# Side-chain replacements in a minibinder against PCu(A)C

The target is the copper chaperone PCu(A)C from Caulobacterales.

Target sequence: MRGWMALALLAVALSGCATAPTPMTWAFSADRQEGAKLALGVPDTDDVLLVAVCEPQSGEISLTIVGRPNDAAVLELHSGKIWQRYAGAGIGGGDSIVGAMDIQFHLRADDPVLAQVADTGELTLVLGARRQILPNGFASEHDFITACRARP

Starting binder sequence: NILGRPLTNYYDMLEYIRAEFKVAKKEKDPDIKKIKKEIDDAIDSADFLTEKQKERLKLRNDWFYLQLKEYLERLQ

Predicted complex (target, then binder):
């Protein structure tokens, strides 16, 4: 048993050989007809990690996380020491397993974690076993969250 | 359509979106709002798609549209 456990630990260590991180970039747009939209994905591809939308000044944000098939429907957003948990629902895949699960979450623009994202650009996603530190997209993240905030 | 073949399933629609935005990025002065609308309309009119499949395709169309919009703004 001890030799078997040592071999298993060695195999786990070898499986940690790095794959290069996929470069992603933020994109943002807002106007009266389209509303406000924020996305993060791999440029010049259909690989998108997230899309967030809001009616400007509504205080409400719809966030869709695009993922591989997994059934984790609880998202944590982290920015610095501030974090918040969200429950969501899968919006299902098509007739194949590719892109089988996109998960939609409802956020409030005044959530403390989003205030921190708007101030710093720092955002980490935790969804199931997946933890992903996002590239800092301060200008895009700031402008989107600011646009979504409810009018006082 | 730009693929020159019938679009009959989700993957056909995705390839159509990819092809449209590849062409648009090469155009000198693409009308990206028109392109976005034409693709959204094609998605909405496709009776072989479920409503959830249409939402997923529009999400990809949004991503491509945002990329084109930023690309054109940088050229100014």
């Amino acid at each position: 048993m001890r030799g078997w456990m040592a071999l298993a630990l060695l195999a786990v260590a070898l499986s940690g050989c790095a794959t290069a991180p996929t470069p992603m970039t933020w994109a943002f747009s807002a106007d009266r007809q389209e509303g406000a939209k924020l996305a993060l994905g791999v440029p010049d591809t259909d690989d998108v990690l997230l899309v967030a939308v809001c009616e400007p000044q509504s205080g409400e944000i719809s966030l869709t996380i695009v993922g591989r098939p997994n059934d984790a429907a609880v998202l944590e957003l982290h920015s610095g020491k501030i974090w918040q948990r969200y429950a969501g629902a899968g919006i299902g895949g098509g007739d194949s397993i590719v892109g089988a699960m996109d998960i939609q979450f409802h956020l409030r623009a005044d959530d403390p974690v989003l205030a921190q994202v708007a101030d710093t650009g720092e955002l980490t996603l935790v969804l199931g076993a997946r933890r992903q530190i996002l590239p800092n997209g301060f200008a895009s993240e700031h402008d989107f969250i600011t646009a979504c905030r409810a009018r006082p | 359509n730009i693929l020159g073949r019938p679009l009959t399933n989700y993957y056909d629609m995705l390839e159509y979106i990819r092809a449209e935005f590849k062409v648009a990025k090469k155009e000198k002065d693409p009308d990206i709002k028109k392109i976005k609308k034409e693709i959204d309309d094609a998605i909405d009119s496709a009776d072989f798609l479920t409503e959830k499949q249409k939402e997923r395709l529009k999400l990809r169309n949004d991503w491509f549209y945002l990329q084109l919009k930023e690309y054109l703004e940088r050229l100014q």

All structures and outcomes here are computed predictions, and none is a laboratory measurement.

## Round 1: Leu59 to Tyr

Replacing binder Leu59 with Tyr is predicted to impair binding, so the starting design remains the parent, the best design so far. Leu59, in helix 3, rests against target Val51 and Thr64. The tyrosine variant cannot be placed with confidence, but a larger ring with a polar tip may fit poorly on this patch.

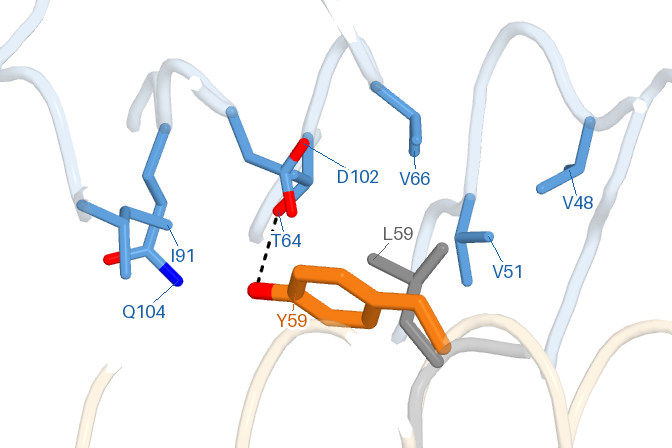
Leu59 (gray) to Tyr (orange), with target residues in blue, including Val51, Thr64 and Asp102. In every panel, a dashed line is a polar contact in that particular model; the text follows the consensus of the predictions, so the two can differ.

## Round 2: Gln67 to Phe

Changing Gln67 to Phe in helix 3 leaves predicted binding about the same, and the parent stays. Glutamine touches target Pro43 and hydrogen-bonds to the backbone of Asp44. Phenylalanine keeps Pro43 and trades the hydrogen bond for packing against target Thr25, while binder Leu66 loses contact with target Ala27. The gains and losses appear to cancel.

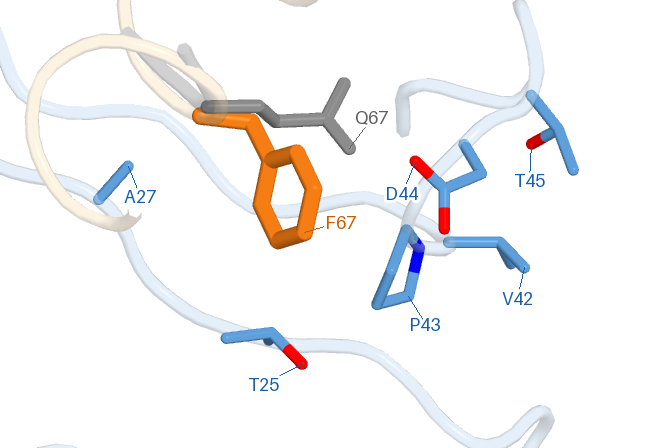
Gln67 to Phe, shown with target Thr25, Pro43 and Asp44.

## Round 3: Gln67 to Arg

At the same position, Gln67 to Arg underperforms the parent in silico and is dropped. No reliable model shows what becomes of the contacts with target Pro43 and Asp44. Since bulky phenylalanine is tolerated, arginine's charge or reach is a likelier cause than volume alone, even with an acidic target residue nearby.

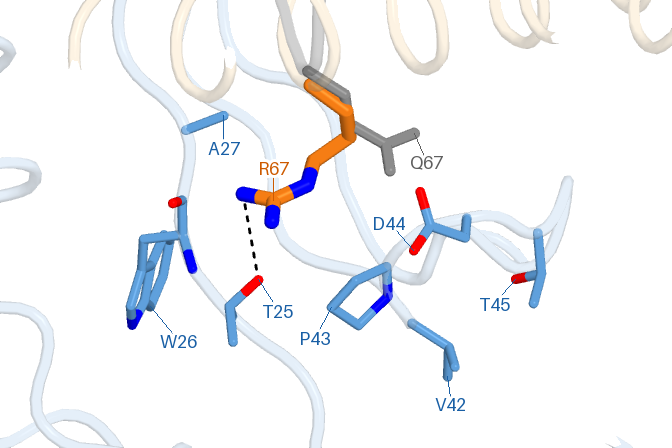
Gln67 to Arg, beside target Thr25, Pro43, Asp44 and Thr45.

## Round 4: Leu66 to Phe

The predicted effect of Leu66 to Phe is negative, and leucine is retained. From helix 3, it lies across target Ala27, Ser29 and Lys37, all on strands. The variant's arrangement is uncertain, though a rigid ring plausibly needs more room than exists between the helix and this sheet.

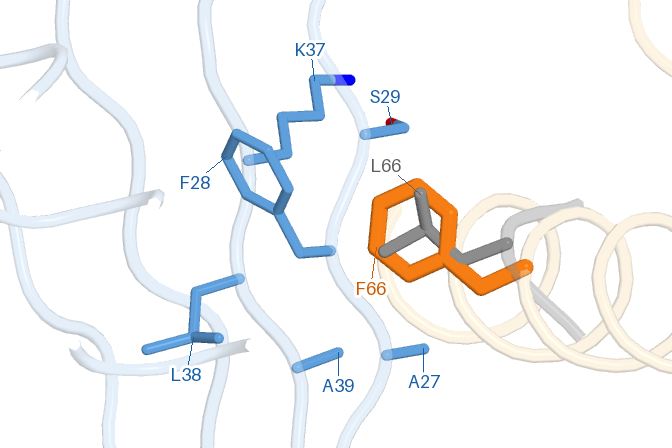
Leu66 to Phe, with target Ala27, Ser29 and Lys37.

## Round 5: Trp63 to Met

Trp63 to Met is predicted to diminish binding greatly and is not kept. This helix 3 tryptophan nestles among target Ala39, Leu40, Gly41, Val42, Asp46 and Val48, and hydrogen-bonds to the backbone of Thr45. The variant yields no dependable geometry. Methionine is hydrophobic, but it lacks the indole's broad face and NH donor, which probably accounts for the loss.

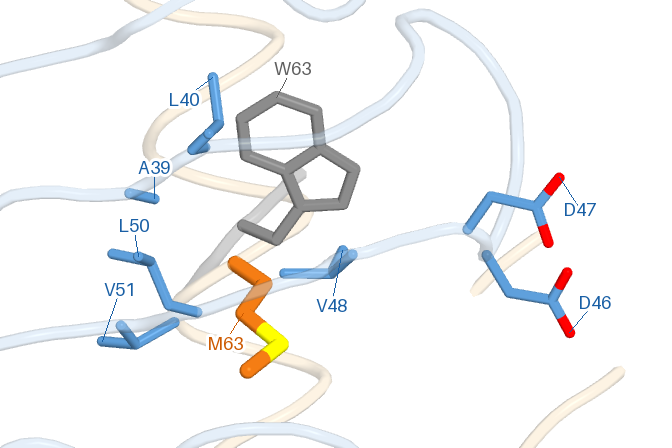
Trp63 to Met, among target Ala39, Leu40, Asp46 and Val48.

## Round 6: Leu66 to Tyr

With Leu66 changed to Tyr, the design underperforms by a wide margin in silico, so the parent stands. Leucine's fit against target Ala27, Ser29 and Lys37 again gives way to an uncertain model. Tyrosine fares worse than phenylalanine, perhaps because it adds the cost of burying a hydroxyl to that of accommodating a ring.

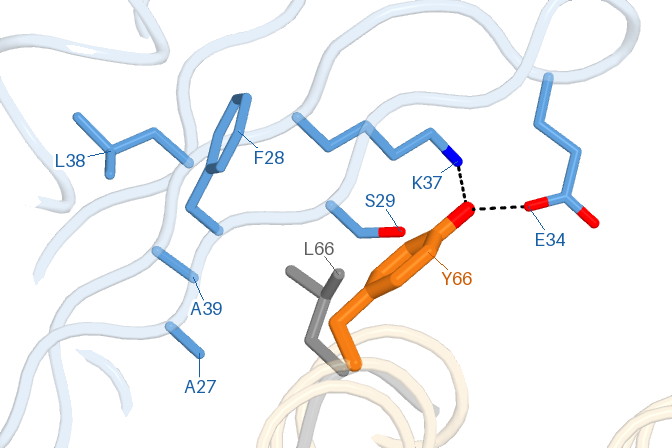
Leu66 to Tyr, near target Ala27, Ser29, Glu34 and Lys37.

## Round 7: Tyr65 to Lys

Tyr65 to Lys, also in helix 3, has a neutral predicted effect and is not adopted. A hydrogen bond to target Glu34 becomes a salt bridge. Elsewhere, binder Lys52 meets target Gly92, while binder Arg56 and Leu66 lose their packing against target Asp102 and Ala27, respectively. Either kind of polar partner seems to suit Glu34.

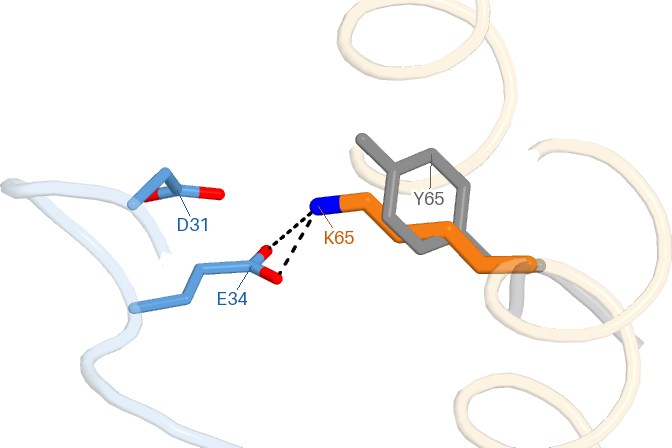
Tyr65 to Lys, with target Asp31 and Glu34.

## Round 8: Glu55 to Ser

Replacing Glu55 with Ser is predicted to improve binding, and this variant becomes the parent. Neither side chain at this helix 3 position makes a lasting contact with the target, so the contacts do not explain the result. One possibility is that removing a negative charge eases the approach to a target surface rich in aspartates.

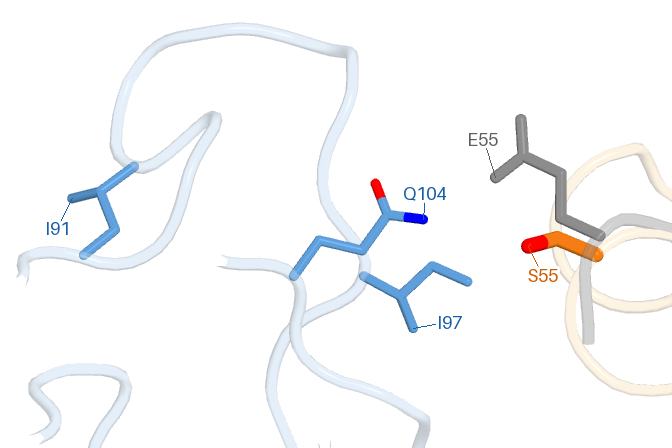
Glu55 to Ser, shown with target Ile91, Ile97 and Gln104.

## Round 9: Trp63 to Val

Trp63 to Val has a strongly negative predicted effect relative to the new parent and is discarded. Valine reaches only target Ala39 and Val48, giving up the rest of tryptophan's packing and its hydrogen bond to the Thr45 backbone. Although binder Phe64 picks up target Asp44, binder Arg18 loses its salt bridge to target Asp46, and binder Phe21 and Leu59 part from target Asp44 and Thr64, respectively. This suggests that tryptophan also helps seat the surrounding interface.

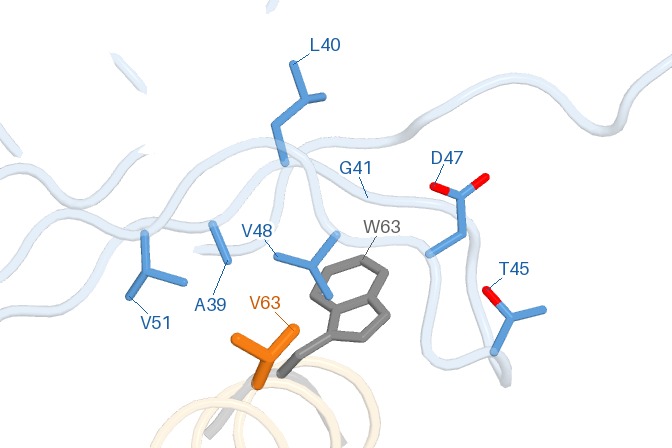
Trp63 to Val, among target Ala39, Gly41, Thr45 and Val48.

## Round 10: Leu14 to His

In helix 1, Leu14 to His is predicted to diminish binding, and the parent is unchanged. Leucine leans on target Asp46, and histidine keeps that contact while adding a hydrogen bond. However, the salt bridges from binder Arg18 to target Asp46 and from binder Arg60 to target Asp102 disappear. Arg60 instead bonds to the Asp46 backbone, and binder Lys52 touches target Gly93. The new contacts seem to be worth less than the charge pairs lost.

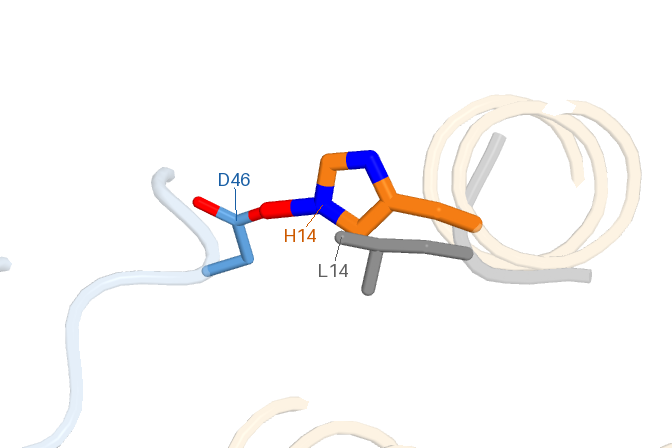
Leu14 to His, next to target Asp46.

## Round 11: Glu70 to Met

Glu70 to Met performs on a par with the parent in silico and is not carried forward. Late in helix 3, glutamate contacts target Ala27 and hydrogen-bonds to the backbone of Phe28. Methionine keeps only the Ala27 contact, and binder Phe21 comes away from target Asp44. The hydrogen bond may contribute little, or nonpolar packing may compensate for it.

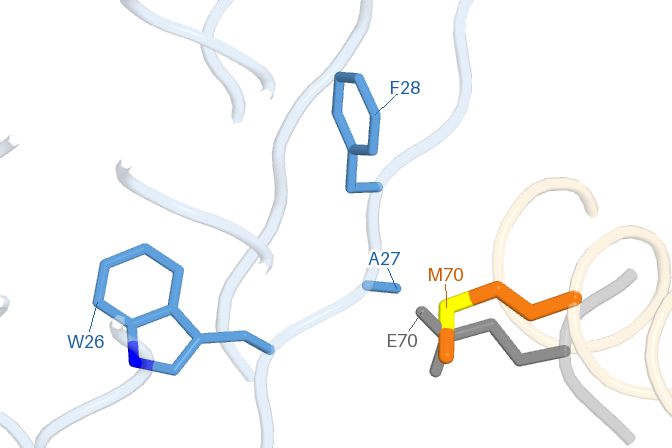
Glu70 to Met, alongside target Trp26, Ala27 and Phe28.

## Round 12: Leu66 to Tyr

Leu66 to Tyr, now made in the parent carrying Ser55, is predicted to impair binding severely and is dropped. Leucine here contacts target Ser29 and Lys37, whereas the tyrosine variant has no trustworthy placement. The same result in both backgrounds points to a local mismatch with the target's sheet.

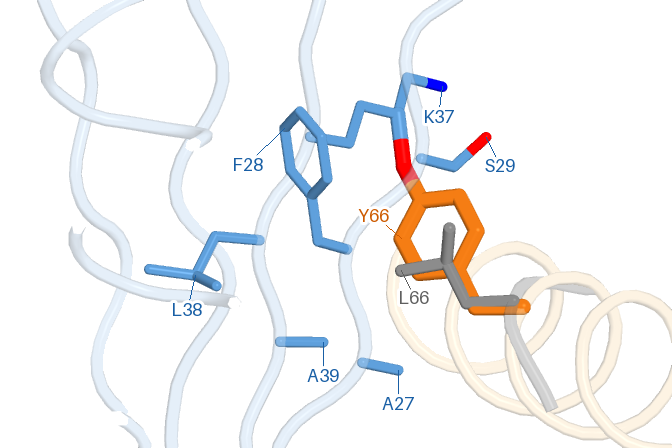
Leu66 to Tyr, with target Ala27, Ser29, Lys37 and Ala39.

## Round 13: Phe64 to Met

Changing Phe64 to Met in helix 3 is predicted to boost binding, and Met64 joins Ser55 in the parent. Both side chains lie against target Thr45 and Asp46, so the contact changes occur elsewhere. Binder Arg60 leaves target Val48 and Asp102 for a salt bridge and a backbone hydrogen bond with Asp46. Binder Trp63 gains a hydrogen bond to the backbone of target Val42, while binder Phe21 loses target Asp44. Flexible methionine may let this target loop settle more snugly against the helix.

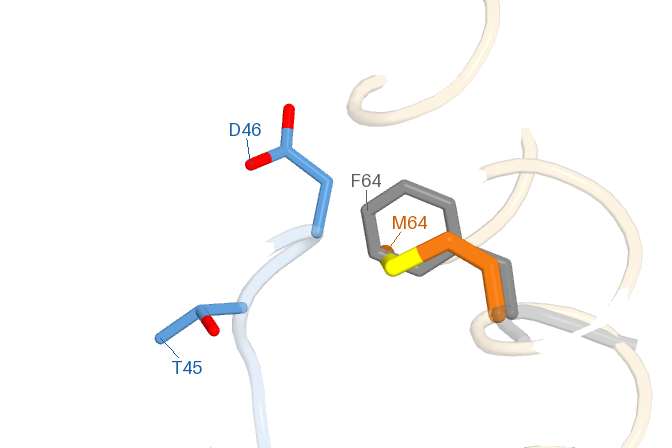
Phe64 to Met, beside target Thr45 and Asp46.

## Round 14: Glu70 to Ile

Predicted binding is essentially unchanged by Glu70 to Ile, so glutamate stays. Both residues touch target Ala27. Binder Tyr10 gains packing against target Val98, and binder Thr50 and Lys52 form hydrogen bonds to target Asp95 and the Gly93 backbone, while binder Asp62 loses packing against target Lys37. Together with the methionine result, this suggests a tolerant position.

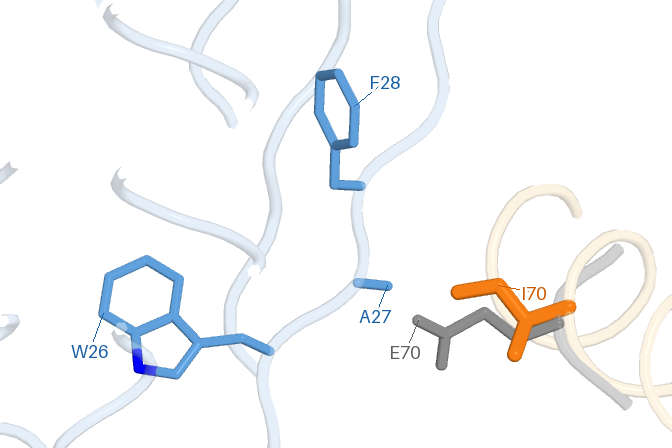
Glu70 to Ile, near target Trp26, Ala27 and Phe28.

## Round 15: Arg60 to Lys

The helix 3 replacement Arg60 to Lys outperforms the parent in silico and is carried forward. Like arginine, lysine lies against target Asp46, pairs with its charge and hydrogen-bonds to its backbone. The only contact change is that binder Trp63 loses a hydrogen bond to the backbone of target Asp47, which does not explain the gain. Lysine's smaller charged group might simply be easier to accommodate.

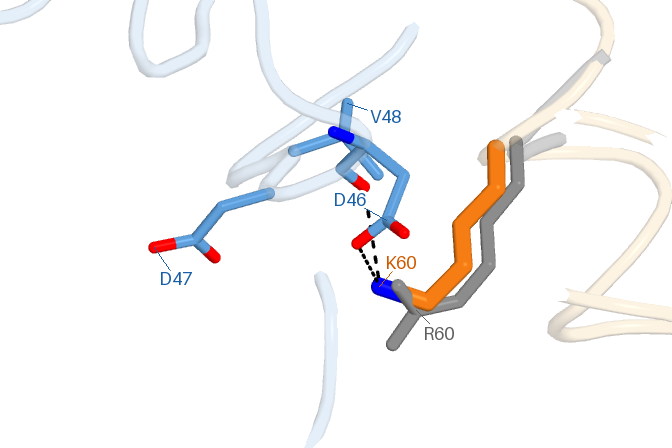
Arg60 to Lys, with target Asp46, Asp47 and Val48.

## Round 16: Lys52 to Pro

Lys52 to Pro makes no appreciable difference to predicted binding, and the parent is retained. Lysine touches target Gly93 and hydrogen-bonds to its backbone, whereas proline sits against target Gly94 and Met101. The position is near the start of helix 3, where proline is generally easier to tolerate than in mid-helix, and one set of loop contacts apparently substitutes for the other.

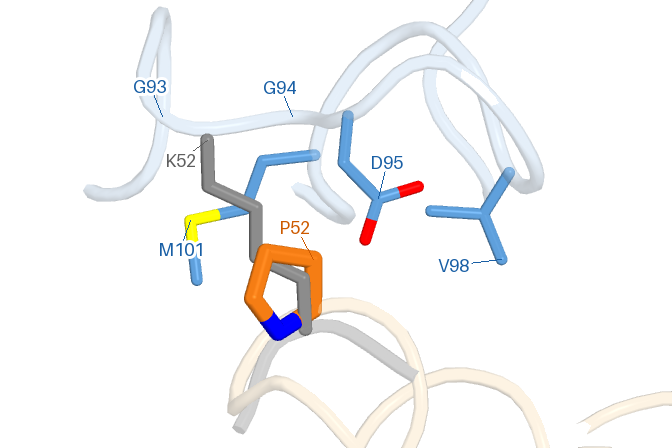
Lys52 to Pro, shown with target Gly93, Gly94 and Met101.

## The final design

The best design overall combines Glu55 to Ser, Arg60 to Lys and Phe64 to Met. It far outperforms the starting design in silico, and its interface is modelled with confidence.

Final binder sequence: NILGRPLTNYYDMLEYIRAEFKVAKKEKDPDIKKIKKEIDDAIDSADFLTEKQKSRLKLKNDWMYLQLKEYLERLQ

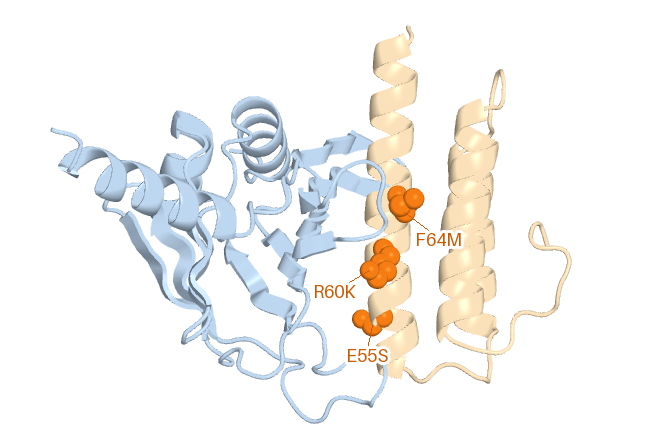
The whole final complex, with the target pale blue, the binder pale orange and the changed side chains Ser55, Lys60 and Met64 as orange spheres.

## What this target wants from a binder

The predictions favor an interface carried by binder helix 3 and centered on Trp63, whose indole covers target Ala39 to Val42, Asp46 and Val48 and bonds to the loop backbone. On either side they prefer leucine to the aromatic residues tried, at position 59 against target Val51 and Thr64 and at position 66 against target Ser29 and Lys37. At binder position 64, methionine is favored over phenylalanine.

Around this core, the favored design matches charges. Binder Arg18 and Lys60 pair with target Asp46, with lysine preferred to arginine at 60. Binder Lys25, Lys33, Arg56 and Asp62 pair with target Asp44, Asp31, Asp102 and Lys37, respectively, although no replacement tests them. Serine is preferred to glutamate at binder position 55 despite making no steady contact.

Binder positions 52, 65 and 70 accept the alternatives tried without predicted benefit, as does 67 with phenylalanine. The predictions argue against arginine at 67, histidine at 14, tyrosine at 59 and phenylalanine at 66, and most strongly against tyrosine at 66 or shrinking Trp63 to methionine or valine.